# Residue swaps in a minibinder against an MmcQ/YjbR family protein

The target was an MmcQ/YjbR family DNA-binding protein from Actinomycetota.

Target sequence: MDWDTLVTEVATRHPEIRPAKMFGMPCLKRENGKVLAGHWKDGGMNVKLTDEAQRTVALALPGAELFDPGMGRVMKEWVLVPEEQSDRWLELVEQAIG

Starting binder: NKREKLKEKAENIFKSFTEKQLAKFIRIVFKKFLDKFGETFDDLDEIAEKKAKEIKKELKSGKNEPSFNKFFKDYGFDSDELLEILKAQ

The predicted pose of the binder on its target:
Amino acid sequence: MDWDTLVTEVATRHPEIRPAKMFGMPCLKRENGKVLAGHWKDGGMNVKLTDEAQRTVALALPGAELFDPGMGRVMKEWVLVPEEQSDRWLELVEQAIG
Amino acid sequence: NKREKLKEKAENIFKSFTEKQLAKFIRIVFKKFLDKFGETFDDLDEIAEKKAKEIKKELKSGKNEPSFNKFFKDYGFDSDELLEILKAQ
Repeated sequence: MDWDTLVTEVATRHPEIRPAKMFGMPCLKRENGKVLAGHWKDGGMNVKLTDEAQRTVALALPGAELFDPGMGRVMKEWVLVPEEQSDRWLELVEQAIG
Repeated sequence: NKREKLKEKAENIFKSFTEKQLAKFIRIVFKKFLDKFGETFDDLDEIAEKKAKEIKKELKSGKNEPSFNKFFKDYGFDSDELLEILKAQ
């Protein structure tokens, strides 16, 4: 699955979630303007998983890690899921939506 | 065109910053970026100072094009958001 396909599927299932760009990064936003997932420049997807159990499972995916936006510091609730695991992106976004 | 000329002005301003001015600018950019993710770092001042030092070191070595361009690409120089921050400086 690529990012554009993910966006189309999410918009169909969850019309309150909208695509946007934030500092040049394509992303998915809630109605309140908060980002829930973004297409990172390395081809991966960062996603906010506030549920610890869901985050632990996502971190077990091959190559997944806590998201560092190039600041030398990870964001503790954001998981960067590599493009090689993109078949898991939709399920992760739906977990983030709640 | 106007956007390319504005980018050229921004590049010159960026190169002219002292390390302290650059750190202040980077902290503003990083805070706005983190706010979009709903995140805060309690050591953001230190992170920005470290990044400013790194950029100034690369500028002095004569390899300023890759590091300068990388920062603007990473943090949205090709977007109006970063350009607006630079205009406020």

Every structure and outcome here reflects a computer prediction of the interface, not a laboratory measurement.

## Round 1

Consider binder Lys36 to Asp with Glu81 to Asp, which worsened predicted binding. Asp36 still touched target Met22 and gained a backbone hydrogen bond to Val35. The shorter Asp81 lost its hydrogen bond to the target's Phe23 backbone, one possible cost.

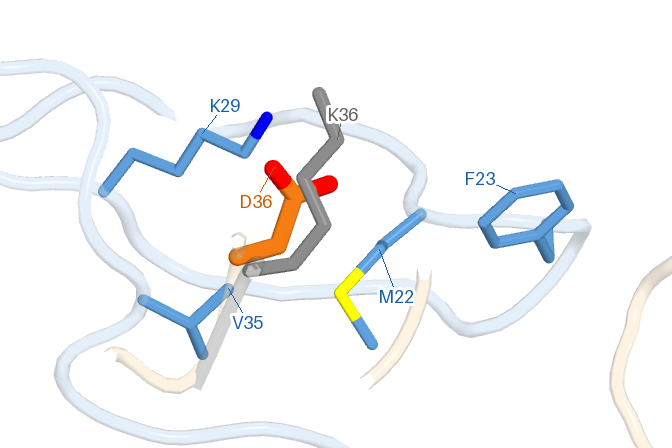
Lys36 to Asp near target Met22, Phe23 and Val35, with the old side chain gray, the new one orange and target residues blue. These views use one predicted model apiece and draw its polar contacts as dashes; the discussion ignores those that don't recur across predictions.

## Round 2

With Lys36 to Val and Phe41 to Tyr included, the binder was predicted to track the starting design closely. Val36 added contacts with target Phe23 and Val35. In the binder's loop, Tyr41 gave up target Met75 but hydrogen-bonded to the Arg73 backbone, so gains and losses may have canceled.

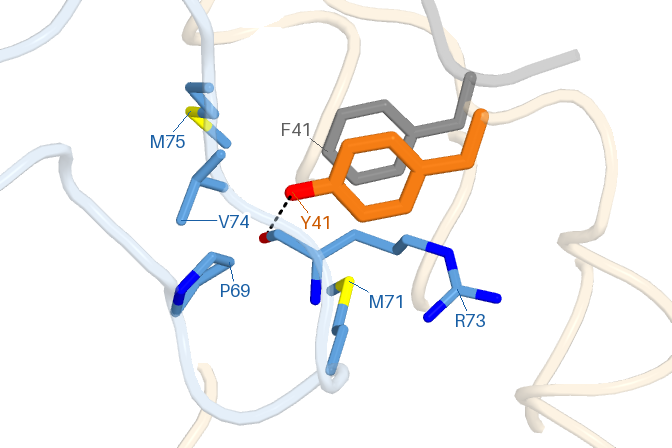
Phe41 to Tyr beside target Met71, Arg73 and Met75.

## Round 3

The predicted effect of Lys36 to Ala with Glu81 to Gly was that binding got neither stronger nor weaker. Ala36 still reached target Met22, while Gly81 lost Phe23. Neither long, charged side chain seemed essential here.

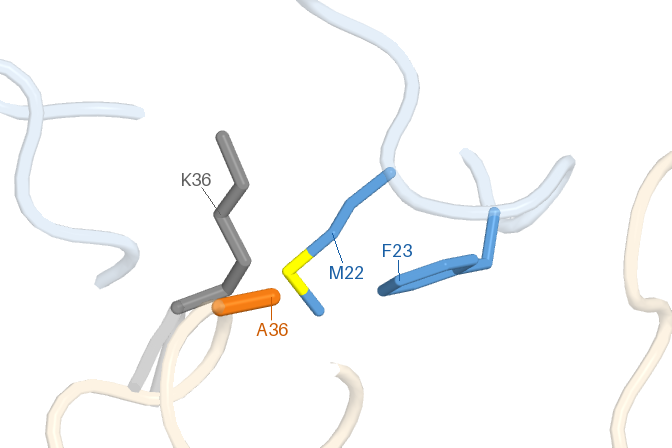
Lys36 to Ala beside target Met22 and Phe23.

## Round 4

With Phe33 to Trp and Tyr75 to Gln, the binder's modelled grip loosened. The bulkier Trp33 traded target Trp40 and Pro69 for Met22 and Met25. Gln75 lost the tyrosine's contact with target Met71 and its hydrogen bonds to the Pro69 and Gly70 backbone. Either change could have hurt.

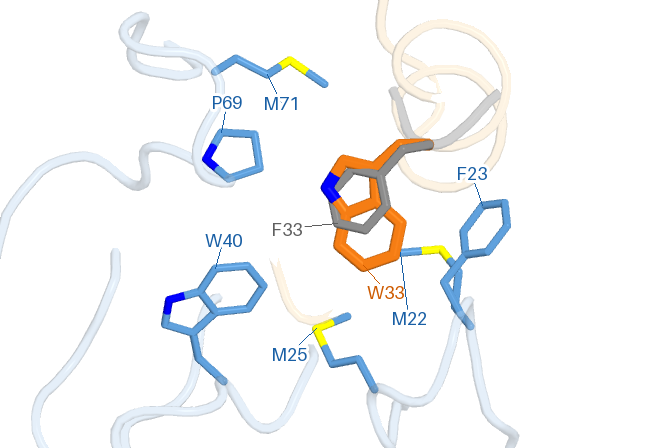
Phe33 to Trp among target Met22, Phe23, Met25, Trp40, Pro69 and Met71.

## Round 5

Per the model, Phe30 to Glu with Ser79 to Asn moved binding downward. Glu30 still met target Met71, but a carboxylate probably suited that oily side chain less than a ring did. Asn79 lost the serine's faint contact with target Phe23 and Gly24.

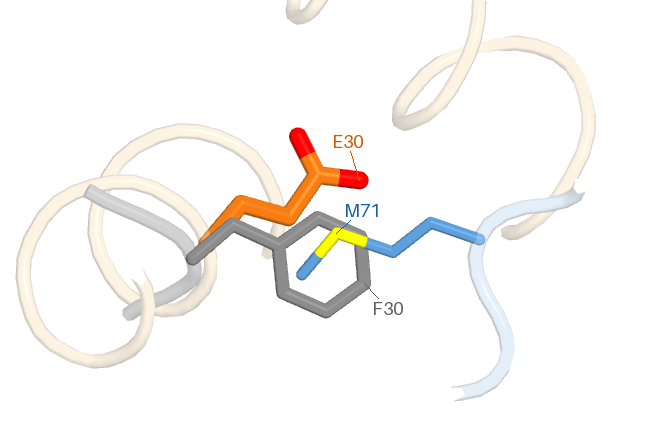
Phe30 to Glu beside target Met71.

## Round 6

Consider Phe30 to Ile with Phe37 to Trp, which sharply worsened predicted binding. No reliable complex emerged. Phe37, on the binder's second helix, had nestled among target Met22, Met25, Phe67, Met75 and Trp78. Tryptophan may have crowded that pocket, or Ile30 may have covered Met71 poorly.

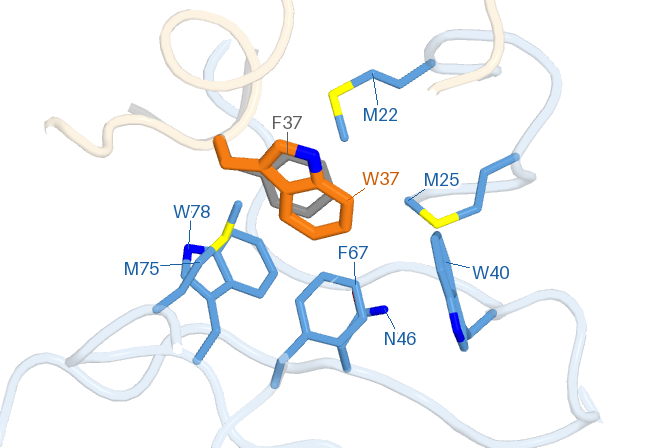
Phe37 to Trp among target Met22, Met25, Phe67, Met75 and Trp78.

## Round 7

Carrying Phe30 to Ala and Tyr75 to Asn, the binder was predicted to fall far behind the starting design. Its placement became uncertain. Both rings had rested against target Met71, so removing them probably exposed that hydrophobic patch.

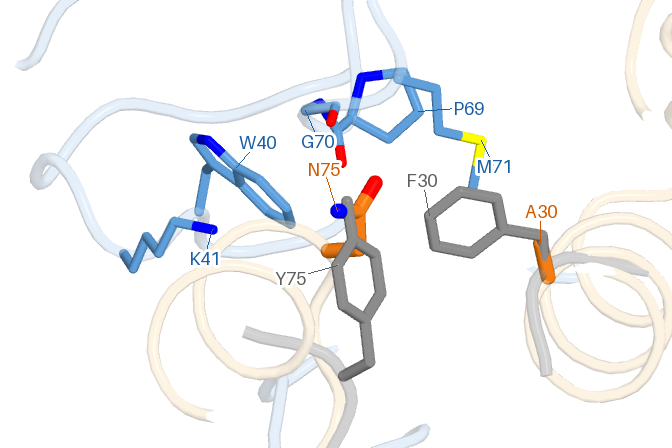
Tyr75 to Asn and Phe30 to Ala, laid onto the earlier design's pose near target Pro69, Gly70 and Met71.

## Round 8

The computed effect of Glu39 to Gln with Phe41 to Glu was that binding got much weaker. The prediction gave no trustworthy arrangement. Glu39 had hydrogen-bonded to target Trp78, and Phe41 had covered Met71, Arg73 and Met75. Placing a charge against those methionines may have been costly.

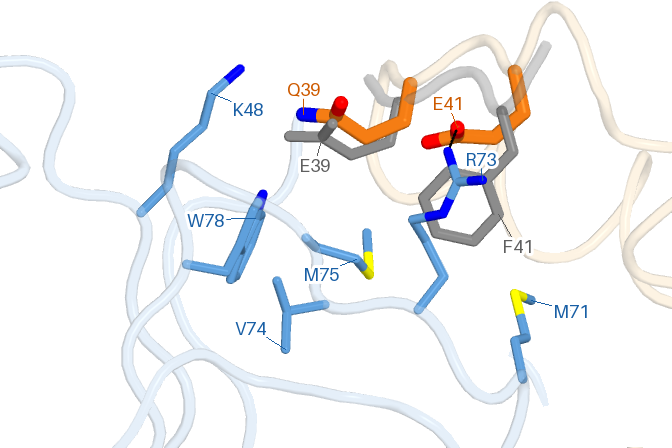
Glu39 to Gln and Phe41 to Glu near target Met71, Arg73, Met75 and Trp78.

## Round 9

After Lys32 to Tyr and Tyr75 to Arg, the computed grip loosened. Tyr32 leaned more fully on target Phe23. Arg75 kept a hydrogen bond to the target's Gly70 backbone but lost Pro69 and Met71, again suggesting that tyrosine fitted better there.

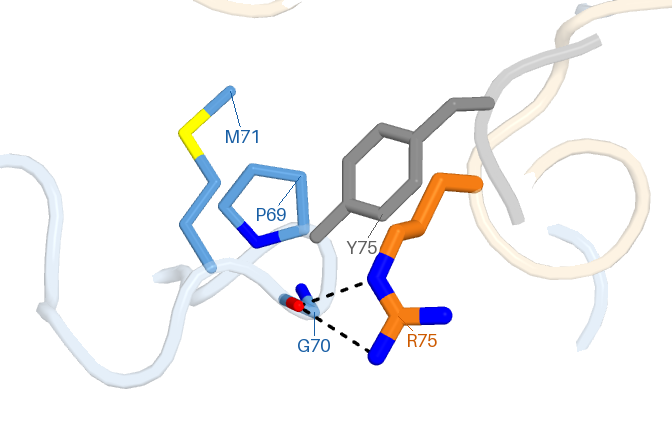
Tyr75 to Arg near target Pro69, Gly70 and Met71, with the old binder laid onto the new pose.

## Round 10

Per the model, Phe33 to Ile with Glu81 to Asp moved binding neither up nor down. Ile33 held target Phe23 and Met71 but let go of Trp40 and Pro69, and Asp81 left the interface. A smaller hydrophobic residue apparently sufficed at 33.

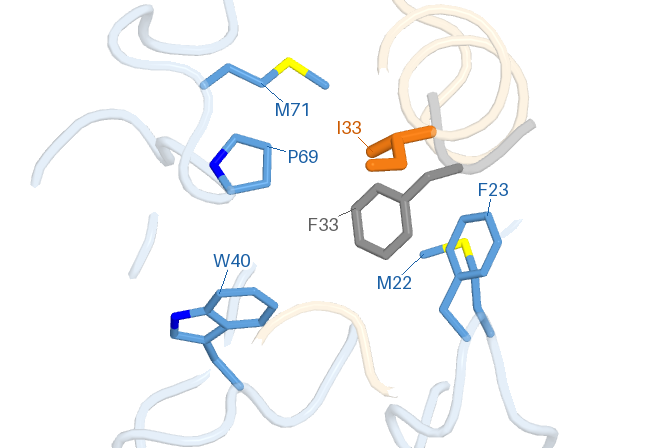
Phe33 to Ile near target Phe23, Trp40, Pro69 and Met71.

## Round 11

Consider Leu34 to Thr with Ile85 to Val, which reduced predicted binding. The smaller, more polar Thr34 still touched target Met71, but binder Phe33 lost that contact and Phe37 lost target Met25, hinting at looser packing. Position 85 had no lasting target contact in either form.

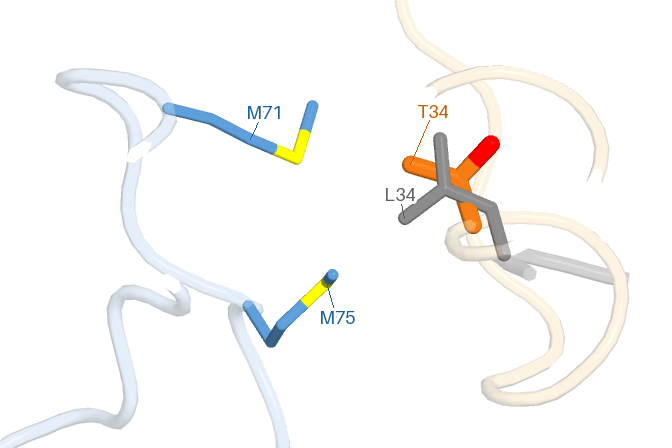
Leu34 to Thr beside target Met71 and Met75.

## Round 12

With Lys32 to Pro and Phe33 to Leu included, the binder was expected to trail the starting design by far. It could not be placed with confidence. Since isoleucine had been tolerated at 33, the likelier cause was proline, which interrupts helical hydrogen bonding.

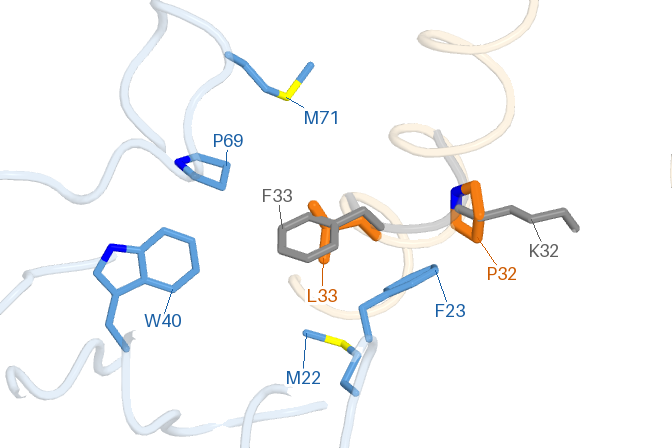
Phe33 to Leu and Lys32 to Pro near target Phe23, Trp40 and Met71.

## Round 13

The predicted effect of Phe37 to Arg with Phe41 to Leu was that binding got stronger. Arg37 kept target Met75 and Trp78, exchanged Met22, Met25 and Phe67 for Val35, and hydrogen-bonded to Asn46. Arginine can lay its carbon chain along hydrophobic neighbors while its tip reaches a polar partner, which may have suited this pocket.

Leu41 touched only target Arg73, while binder Phe33 picked up Met25 and Phe67. Both swaps were carried forward as the best design so far.

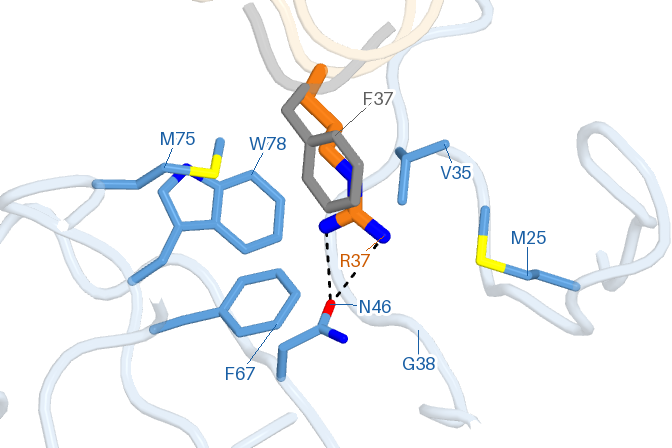
Phe37 to Arg among target Val35, Asn46, Met75 and Trp78.

## Round 14

Lys32 to Pro with Glu81 to His greatly loosened the modelled grip. Both original residues had touched target Phe23, and no dependable complex remained. This second setback with Pro32 again suggested a disturbed helix.

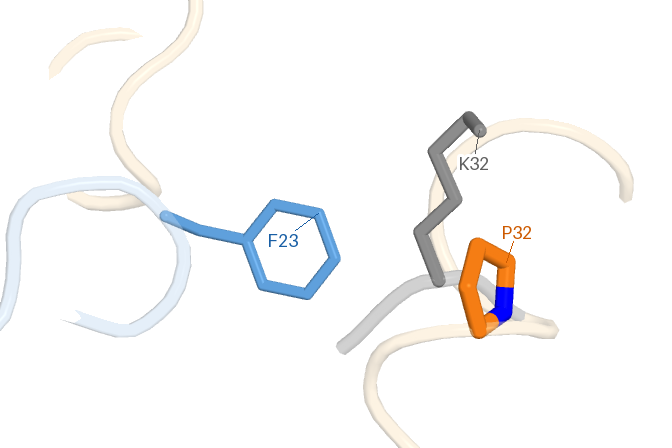
Lys32 to Pro beside target Phe23.

## Round 15

Per the model, Glu39 to Lys with Asp43 to Leu sent binding steeply downward. The binder's position became unclear. Glu39 had formed a salt bridge with target Lys48, and Asp43 with Arg73. The swaps removed both acids and probably set like charges against each other at Lys48.

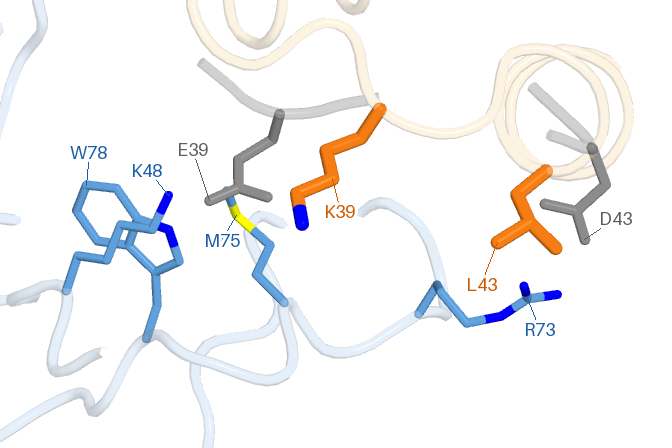
Glu39 to Lys and Asp43 to Leu, laid onto the earlier design's pose near target Lys48 and Arg73.

## Round 16

Consider Gly76 to Ile with Phe77 to Leu, which improved predicted binding. Neither new residue steadily touched the target, although Phe77 had contacted its Phe23. Binder Lys73 gained a backbone hydrogen bond to target Lys41, but other contacts disappeared, leaving the improvement largely unexplained. Both swaps were kept.

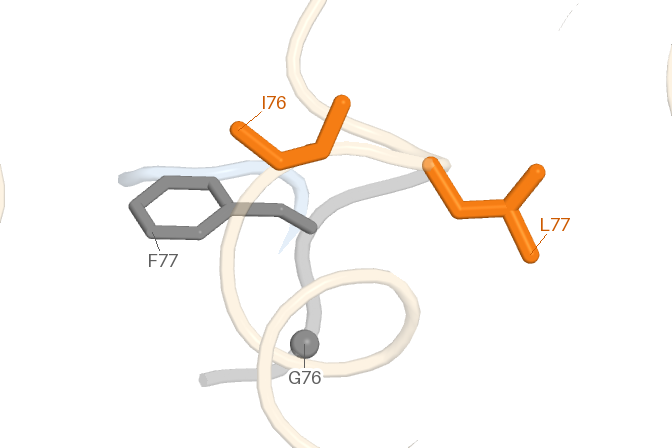
Gly76 to Ile and Phe77 to Leu, with the old binder laid onto the new pose and no target residue close enough to draw.

## Round 17

With Lys73 to Glu and Leu82 to Phe included, the binder was predicted to outbind the best design so far. Glu73 only grazed target Lys41, and Phe82 had less contact with target Phe23 than leucine had. An acid near Lys41 may have eased repulsion, though the contacts offered no clear explanation. Both swaps were carried forward.

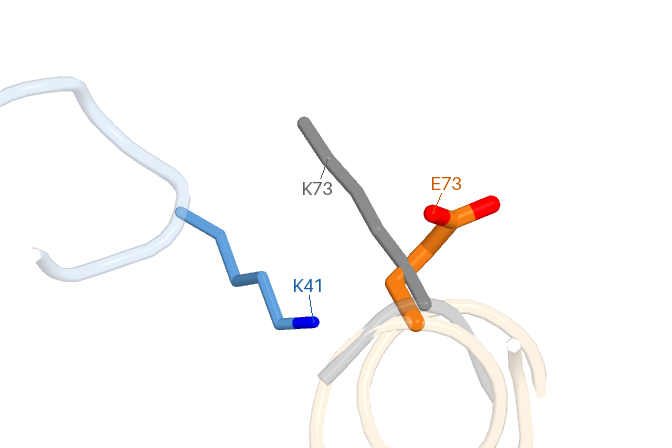
Lys73 to Glu near target Lys41.

## Round 18

The expected effect of Lys36 to Ala with Ser79 to Leu was that binding got weaker. Both positions lost target Phe23, and binder Glu81 lost its hydrogen bond to that residue's backbone. Ala36 had been tolerated in round 3, so Leu79 or the changed surroundings may have mattered more.

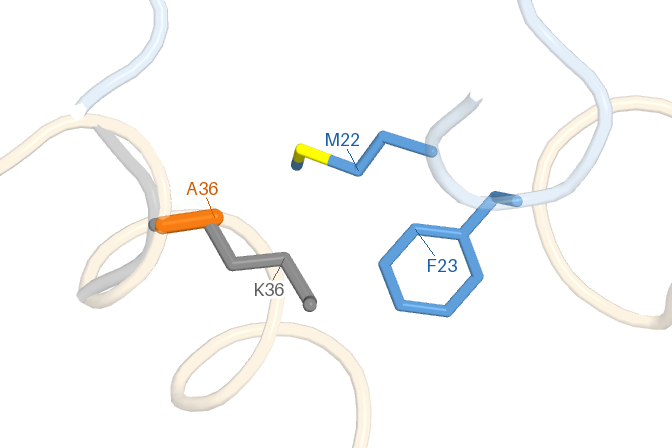
Lys36 to Ala near target Met22 and Phe23.

## Round 19

With Arg37 to Phe and Glu73 to Ser, the computed grip loosened greatly. Phe37 regained its original hydrophobic contacts but could not hydrogen-bond to target Asn46, while Ser73 settled against target Trp40 and Lys41. The result supported arginine at 37, though the two swaps were not separated.

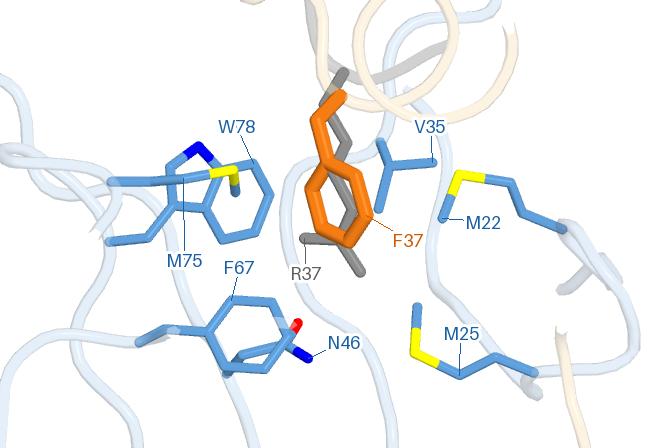
Arg37 to Phe among target Met25, Asn46, Phe67, Met75 and Trp78.

## What the target favors

The best design overall came from round 17 and combined Arg37, Leu41, Glu73, Ile76, Leu77 and Phe82. It was predicted to bind far better than the start, with a confidently modelled interface.

Final binder: NKREKLKEKAENIFKSFTEKQLAKFIRIVFKKFLDKRGETLDDLDEIAEKKAKEIKKELKSGKNEPSFNKFFEDYILDSDEFLEILKAQ

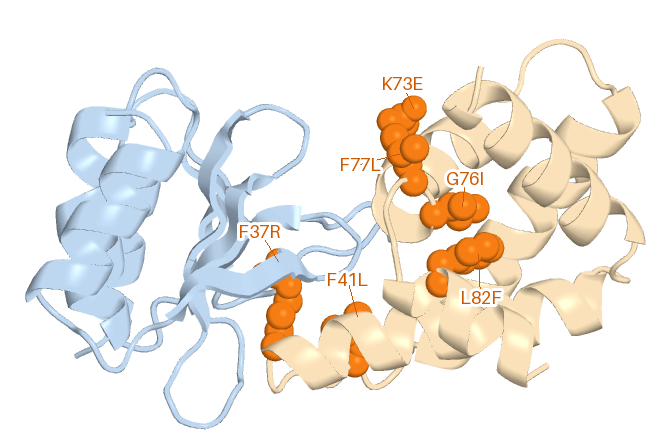
The final complex, with the target pale blue, the binder pale orange and side chains that differ from the start as orange spheres.

The predictions favor a hydrophobic face on the binder's second helix: Phe30 and Leu34 against target Met71, and phenylalanine at 33, where isoleucine was also tolerated, against Phe23 and Met71. They also favor Tyr75, whose ring packs against the target while it hydrogen-bonds to the Pro69 backbone.

Around that face, they prefer Arg37 reaching target Asn46, acidic Glu39 and Asp43 paired with target Lys48 and Arg73, and a leucine or aromatic ring at 41. The swaps at 73, 76, 77 and 82 accompanied predicted gains despite little direct contact.

The predictions argue against proline at 32, replacing Phe30 or Tyr75, putting a charge at 41 and removing the loop's acids. Because every swap was tested with a partner, each of these preferences remains an inference.